Student: How can a small protein grip a site that mixes oily and aromatic side chains with backbone groups that need hydrogen bonds? The target is a GH18 domain-containing protein.

Target sequence: MCYTELSQCVVSGGTCDMGASANQVAKNLHDYYSIPYSKIEVTPMIGGNCFPKAQGYIFTLNDVATVSNFAKANGLGGVHFWSLERDNDCPPGAAYWLCNTYGVAGLFGFTKKFLTYFQ

Starting minibinder: MLRLRAELKNYTIDIDDDGNFYIRAKKSGYSLSVPADVEEALELIQRAVRENKGSFHVEIRPN

Modelled complex:
């Protein structure tokens, strides 16, 4: 999910809470369209970059906790993330489709963080 | 157990609970563990993305 305006997302502290926003989408599918959580999967975009620009609100390591805990508590069908090749920090000016703009998770930092919640 | 998996046209990658990568070439059945040197793993993964014009979505299924 890529958000560039606060009206598009769950707001916390003057910014988009990207984990809560992903969870809200799953909750809306369940609550308003009667889809069981076991048939719902959440697919965050790590770092939160917007196509074609490297902008938008950032999906962070804290958002990993938010999405993972919701999935476990509600029995979601799964969590996916885009993408393994992006799980490294962007240097300045780098193409965002091969790195992420969170920029401080380190090499495979999102993968490692997700693993801590699904063992 | 948790299963983390990523897939492209010609390759699959499984990731175990310890963070080890298991890369398989679909046509040959060739497989390879890419352990402690994570920078080499990234280069291999990104080369596969470029060569296959795709993306490794990581699939995580809670058990």
């Amino acid at each position: 999910m890529c958000y560039t305006e606060l009206s598009q997302c769950v707001v916390s502290g003057g910014t988009c809470d990207m984990g809560a926003s992903a969870n809200q989408v799953a909750k809306n599918l369940h609550d308003y369209y009667s889809i069981p959580y076991s048939k719902i999967e959440v697919t965050p975009m790590i770092g939160g970059n917007c196509f074609p620009k490297a902008q938008g609100y950032i999906f962070t390591l804290n958002d990993v906790a938010t999405v993972s805990n919701f999935a476990k508590a509600n029995g979601l069908g799964g969590v996916h993330f885009w993408s393994l090749e992006r799980d490294n920090d962007c240097p300045p000016g780098a193409a965002y489709w091969l790195c992420n703009t969170y920029g401080v998770a380190g090499l495979f930092g999102f993968t490692k963080k997700f693993l801590t919640y699904f063992q | 157990m948790l299963r983390l998996r990523a897939e492209l046209k010609n390759y699959t990658i499984d990731i175990d609970d310890d963070g080890n990568f298991y890369i398989r070439a679909k046509k040959s059945g060739y497989s390879l563990s890419v352990p402690a040197d994570v920078e080499e793993a990234l280069e291999l993964i990104q080369r596969a993305v470029r060569e296959n014009k795709g993306s490794f979505h990581v699939e995580i299924r809670p058990n």

Tutor: It has to make up for the water it displaces from both. The structures and binding effects here are computed, so they are plausible estimates rather than measurements.

At the start, binder V58 and I60 form backbone hydrogen bonds with target F81 and V79, pairing strand with strand. Binder I13, I15 and F21 gather around target L84, while the binder's helix lies across target E85, L107 and F108.

Student: Binder I60 also touches target V79, F114 and F118. What does I60→V do?

Tutor: Predicted binding is about the same. Valine keeps those contacts and the backbone bond, so the extra carbon seems dispensable. The starting design stays.

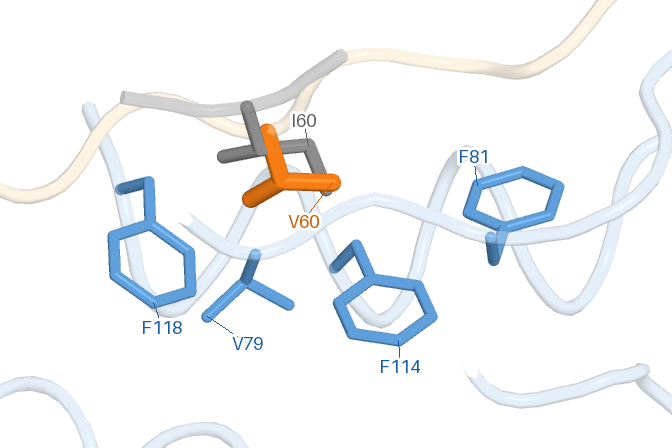
I60→V is shown with target V79, F81, F114 and F118, with the old side chain gray, the new one orange and the target blue. Dashes in these pictures mark polar contacts in a single prediction; the text follows the consensus of the predictions, so the two can differ.

Student: Binder I15 rests on target L84, and binder V49 on target E85. What about I15→Y + V49→N?

Tutor: The pair is disfavored by the calculation, and no reliable placement of the binder emerges. Tyrosine may be too bulky or asparagine too polar, but their effects can't be separated.

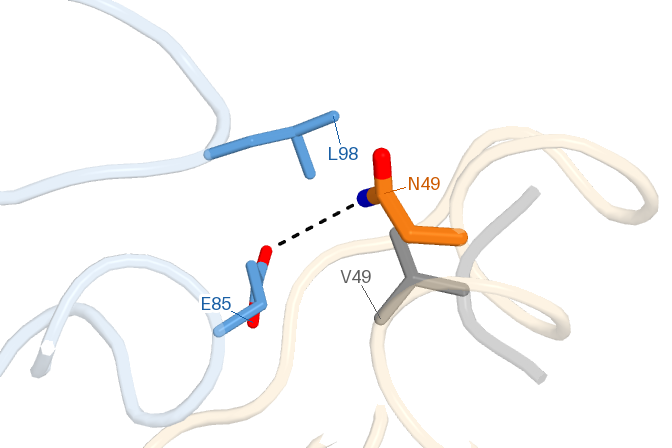
V49→N is shown with target E85 and L98.

Student: And V38→P + H57→L? In the binder's helix, V38 grazes target L107 and F108, while its loop residue H57 leans on target W82.

Tutor: Predicted binding is stronger, making this the best design so far, and both substitutions carry forward. P38 settles against target L107 and F108, and L57 meets target H80, F81 and W82. Both plausibly improve nonpolar contact with aromatic rings, though neither can be credited alone.

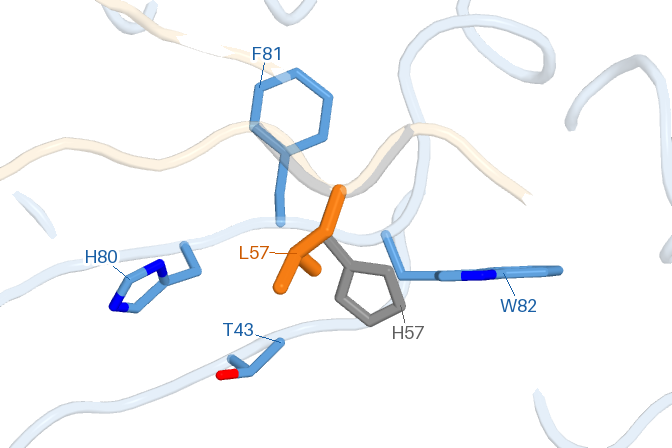
H57→L is shown with target T43, H80, F81 and W82.

Student: E59, on the binder's pairing strand, touches target H80. What if E59→R reverses its charge?

Tutor: The calculation is essentially indifferent, and the substitution isn't kept. Arginine also lies against H80, suggesting that this contact depends little on charge.

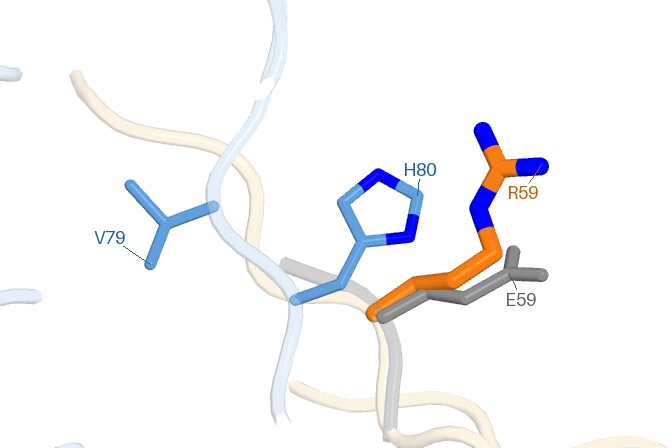
E59→R is shown with target V79 and H80.

Student: How about D17→Y + F21→I? Binder D17, in a loop, skims target L115, F118 and Q119, and binder F21 spans target L84 and F108.

Tutor: This design is inferior by the score. Y17 only brushes Q119, and I21 retains F108 but loses L84. The ring's reach may matter, although the loop substitution could contribute.

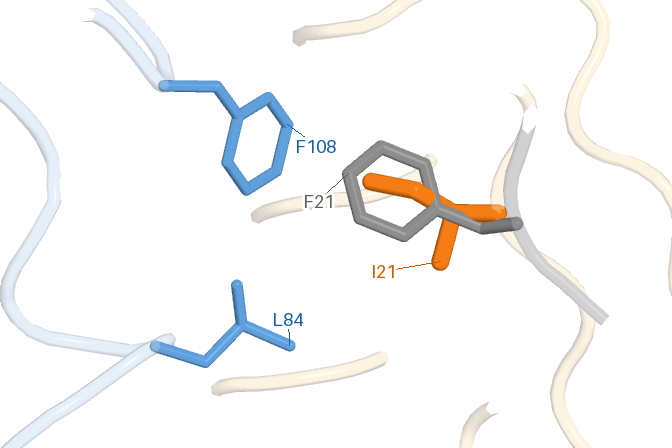
F21→I is shown with target L84 and F108.

Student: Binder F56 bonds through its backbone to target L84 and E85, and binder R61 forms a salt bridge with target E41. What comes of F56→V + R61→S?

Tutor: Together they are predicted to destabilize the complex. V56 preserves the backbone bonds and touches L84, while S61 gives up the bridge. Losing the ring might unsettle the binder's loop, so the bridge needn't be the cause.

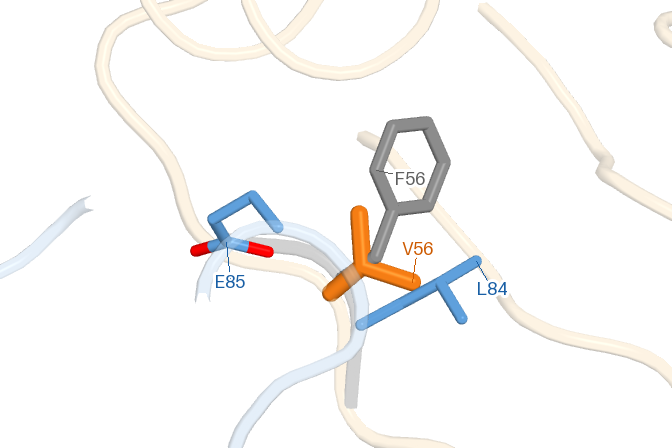
F56→V is shown with target L84 and E85.

Student: What about V58→L + R61→M? It replaces the same bridging arginine, plus the strand valine lying against target F81 and L84.

Tutor: Predicted binding is far weaker, with no dependable arrangement of the complex. Leucine is larger and suits strands less well than valine, which could disturb the pairing, but methionine's part is unknown.

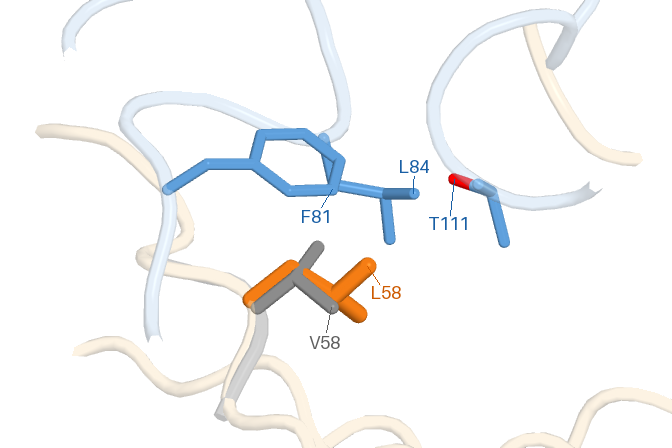
V58→L is shown with target F81, L84 and T111.

Student: In the binder's sheet, I15 touches target L84 and T111, and F21 touches target L84 and F108. How does I15→V + F21→M fare?

Tutor: It is strongly disfavored by the calculation. Neither new residue holds a steady contact with the target. Both are still hydrophobic, so size and shape seem to matter too.

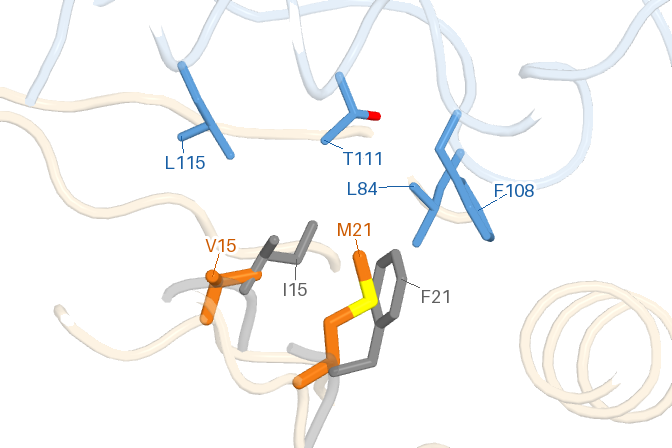
I15→V + F21→M is shown with target L84, F108, T111 and L115.

Student: From the binder's helix, I45 contacts target L84, E85 and F108. What happens with I45→K?

Tutor: That is predicted to destabilize the complex greatly, and the binder's position becomes uncertain. Burying a charge between leucine and phenylalanine probably costs more than the nearby glutamate could repay.

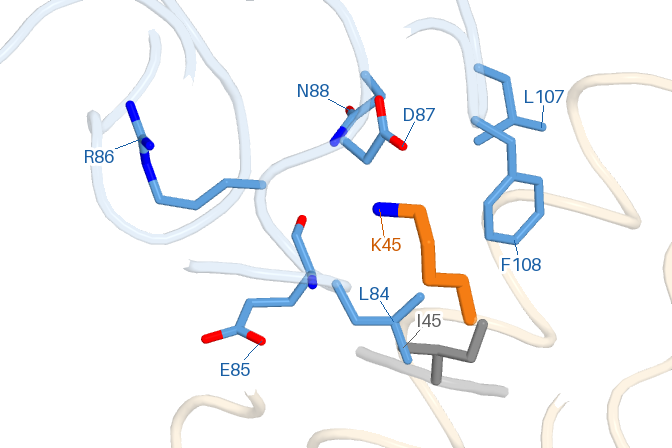
I45→K is shown with target residues including L84, E85, L107 and F108.

Student: What does R61→T do alone, given that arginine's salt bridge to target E41?

Tutor: The score hardly moves, so R61 stays. Threonine hydrogen-bonds to the backbone of target V79 and touches target F118. Either these contacts compensate or the bridge is worth little, which casts more suspicion on the substitutions paired with position 61 earlier.

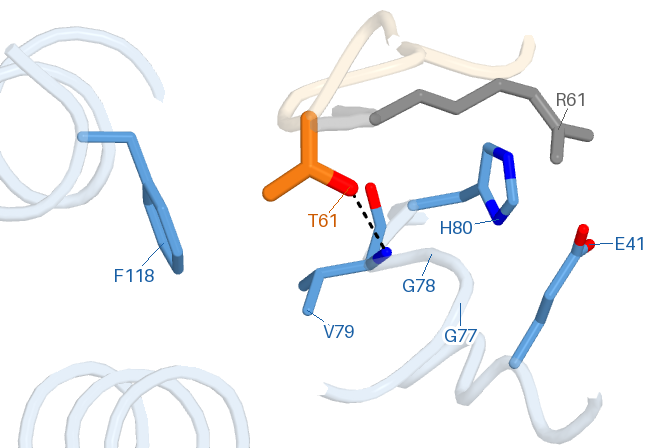
R61→T is shown with target residues including E41, V79 and F118.

Student: And A41→F + S55→F? Binder A41 meets target F108, and binder S55 sits against target W82, hydrogen-bonding to it and to target E85.

Tutor: Predicted binding is about level, and neither is kept. F41 still meets F108, and F55 lies on W82 without the hydrogen bonds. Added nonpolar surface may offset their loss.

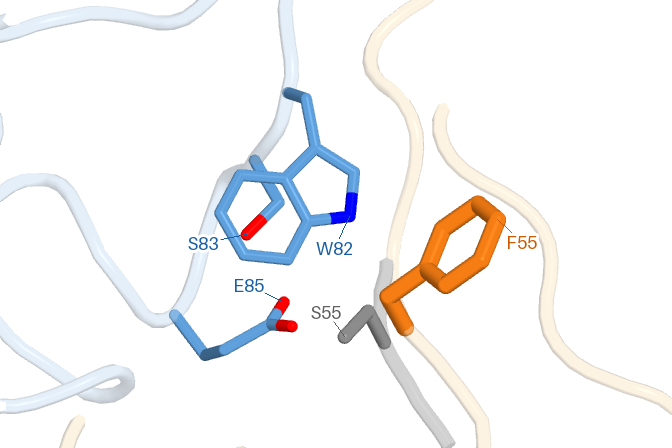
S55→F is shown with target W82, S83 and E85.

Student: Binder D16 hardly reaches target L115, whereas binder V58 nestles against target F81 and L84. What of D16→T + V58→I?

Tutor: The design is inferior by the score. T16 has no stable target contact, and I58 keeps valine's partners, so the contacts don't explain it. Both designs that enlarge position 58 do worse, hinting at a tight fit, but each carries another substitution.

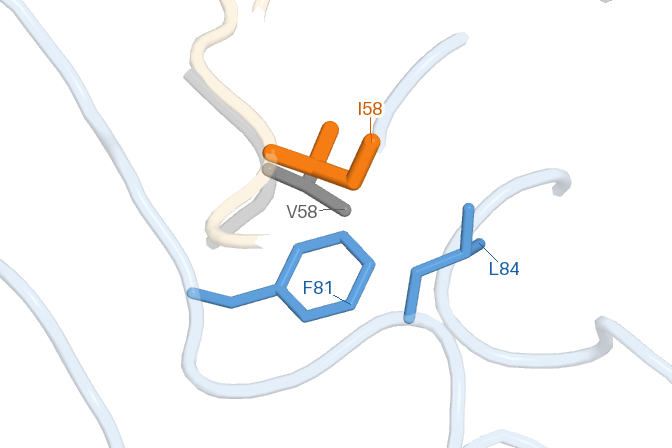
V58→I is shown with target F81 and L84.

Student: Binder G19, in a strand, only grazes target L115. What does G19→F do?

Tutor: Predicted binding is weaker. The ring reaches target F108, T111, K112 and L115, yet binder I15 loses target T111 and binder I60 loses its packing against target V79. The bulk may shift the binder or strain a backbone suited to glycine. New contacts need not mean a better fit.

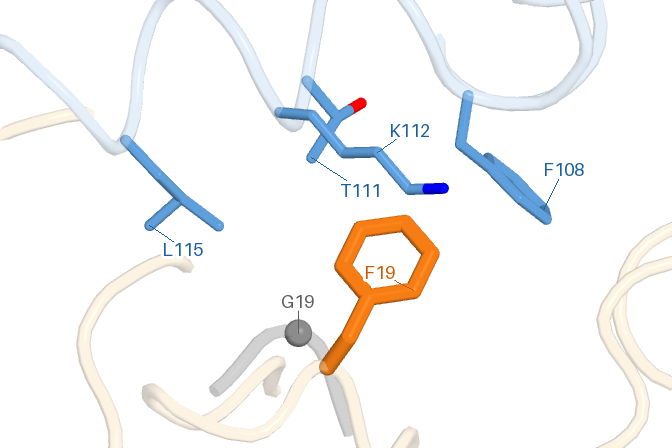
G19→F is shown with target F108, T111, K112 and L115.

Student: How about I13→V, at another binder strand position touching target L84?

Tutor: The calculation disfavors it. Valine still reaches L84, but presumably fills the space less snugly. The same trimming is neutral at binder position 60, so the value of a carbon depends on its surroundings.

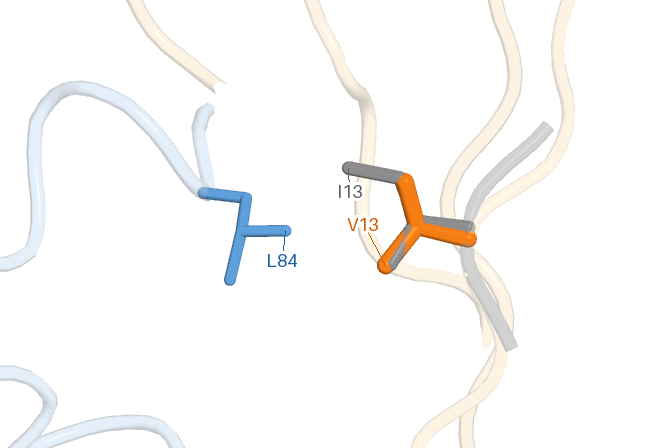
I13→V is shown with target L84.

Student: L4, in the binder's first strand, rests on target L115. What about L4→M?

Tutor: It is predicted to stabilize the complex greatly, and joins P38 and L57 in the best design so far. Methionine contacts target T111 and F114 as well as L115, probably because its long, flexible chain can follow that helix's surface. Nearby, binder L2 releases target F118 and Q119, while binder R3 engages target L115 and F118, bonding to the latter's backbone. That rearrangement may contribute.

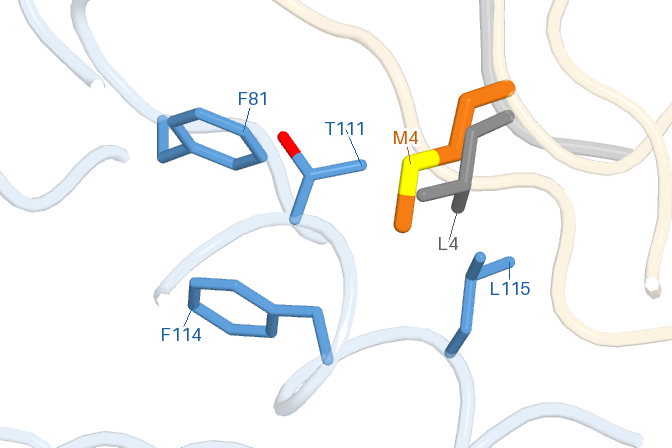
L4→M is shown with target F81, T111, F114 and L115.

Student: On that design, what does D16→E + A41→F do? Binder D16 skims target L115, and binder A41 touches target F108.

Tutor: Predicted binding is weaker. Both positions keep their partners, but binder R3 loses its hold on target L115 and F118. That indirect loss may matter, though other contacts appear and neither substitution is isolated.

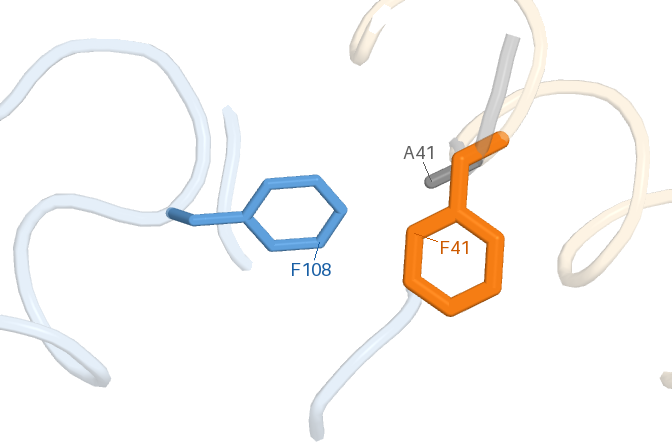
A41→F is shown with target F108.

Student: And E39→W + I60→P? Binder E39 brushes target L107, while binder I60 pairs with target V79 and contacts target F81, F114 and F118.

Tutor: This design is far inferior by the score. The binder docks differently, with W39 finding no steady partner and P60 just grazing target M1. Proline lacks a backbone amide hydrogen and fits strands poorly, so disrupted pairing is a likely cause, though tryptophan may share the blame.

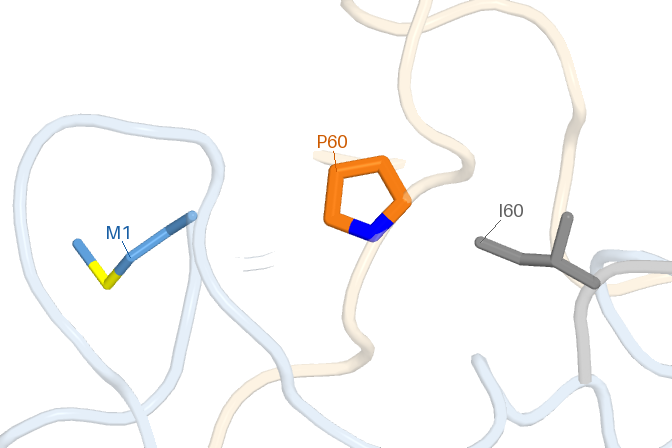
I60→P is shown with target M1, with the old binder laid onto the new pose.

Student: Binder S55 now touches and hydrogen-bonds to target W82, and binder E59 lies against target H80. What about S55→Q + E59→R?

Tutor: Predicted binding is practically unchanged, so neither is adopted. Q55 touches W82 without the hydrogen bond, while R59 keeps H80 and adds a salt bridge to target E41. The effects may cancel, or both may be small.

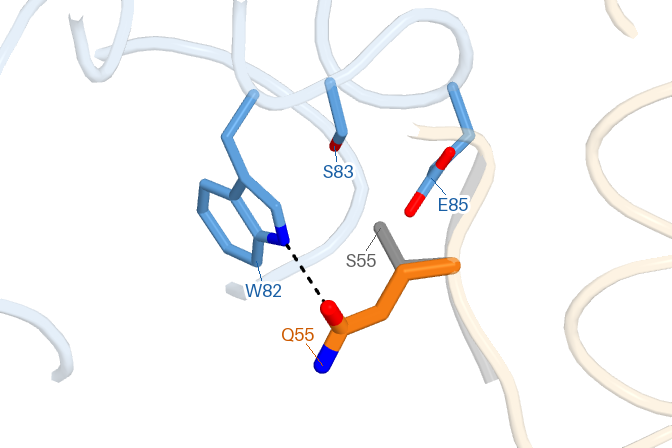
S55→Q is shown with target W82, S83 and E85.

Student: Which design is best overall?

Tutor: The one carrying L4→M + V38→P + H57→L. It is far superior to the start by the score, and its interface is confidently predicted.

Final sequence: MLRMRAELKNYTIDIDDDGNFYIRAKKSGYSLSVPADPEEALELIQRAVRENKGSFLVEIRPN

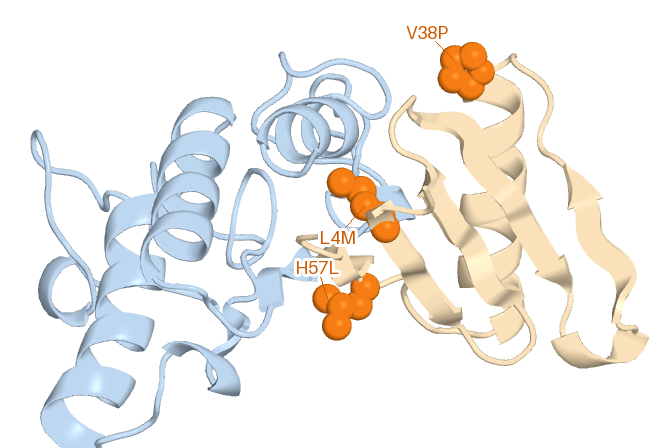
The final complex is shown with the target pale blue, the binder pale orange and the side chains that differ from the start as orange spheres.

Student: So what does this target want from a binder?

Tutor: The predictions favor a paired strand surrounded by closely fitted nonpolar side chains. On the binder, that means valine at 58 and isoleucine or valine at 60, bonded to the backbone of target F81 and V79. Binder I13, I15, F21 and I45 should keep their size and hydrophobic character over the patch formed by target L84 and F108. Methionine at binder position 4, against target T111, F114 and L115, gives the clearest gain. Binder P38 and L57 are favored as a pair, beside target F108 and W82 respectively.

Binder positions 55, 59 and 61 appear more tolerant, and salt bridges to target E41 show no clear benefit. The predictions argue against lysine at 45, a large ring at 19 and a shorter side chain at 13. Less certainly, since these come in paired substitutions, they also disfavor reshaping 15 or 21, enlarging 58, or putting proline in the pairing strand.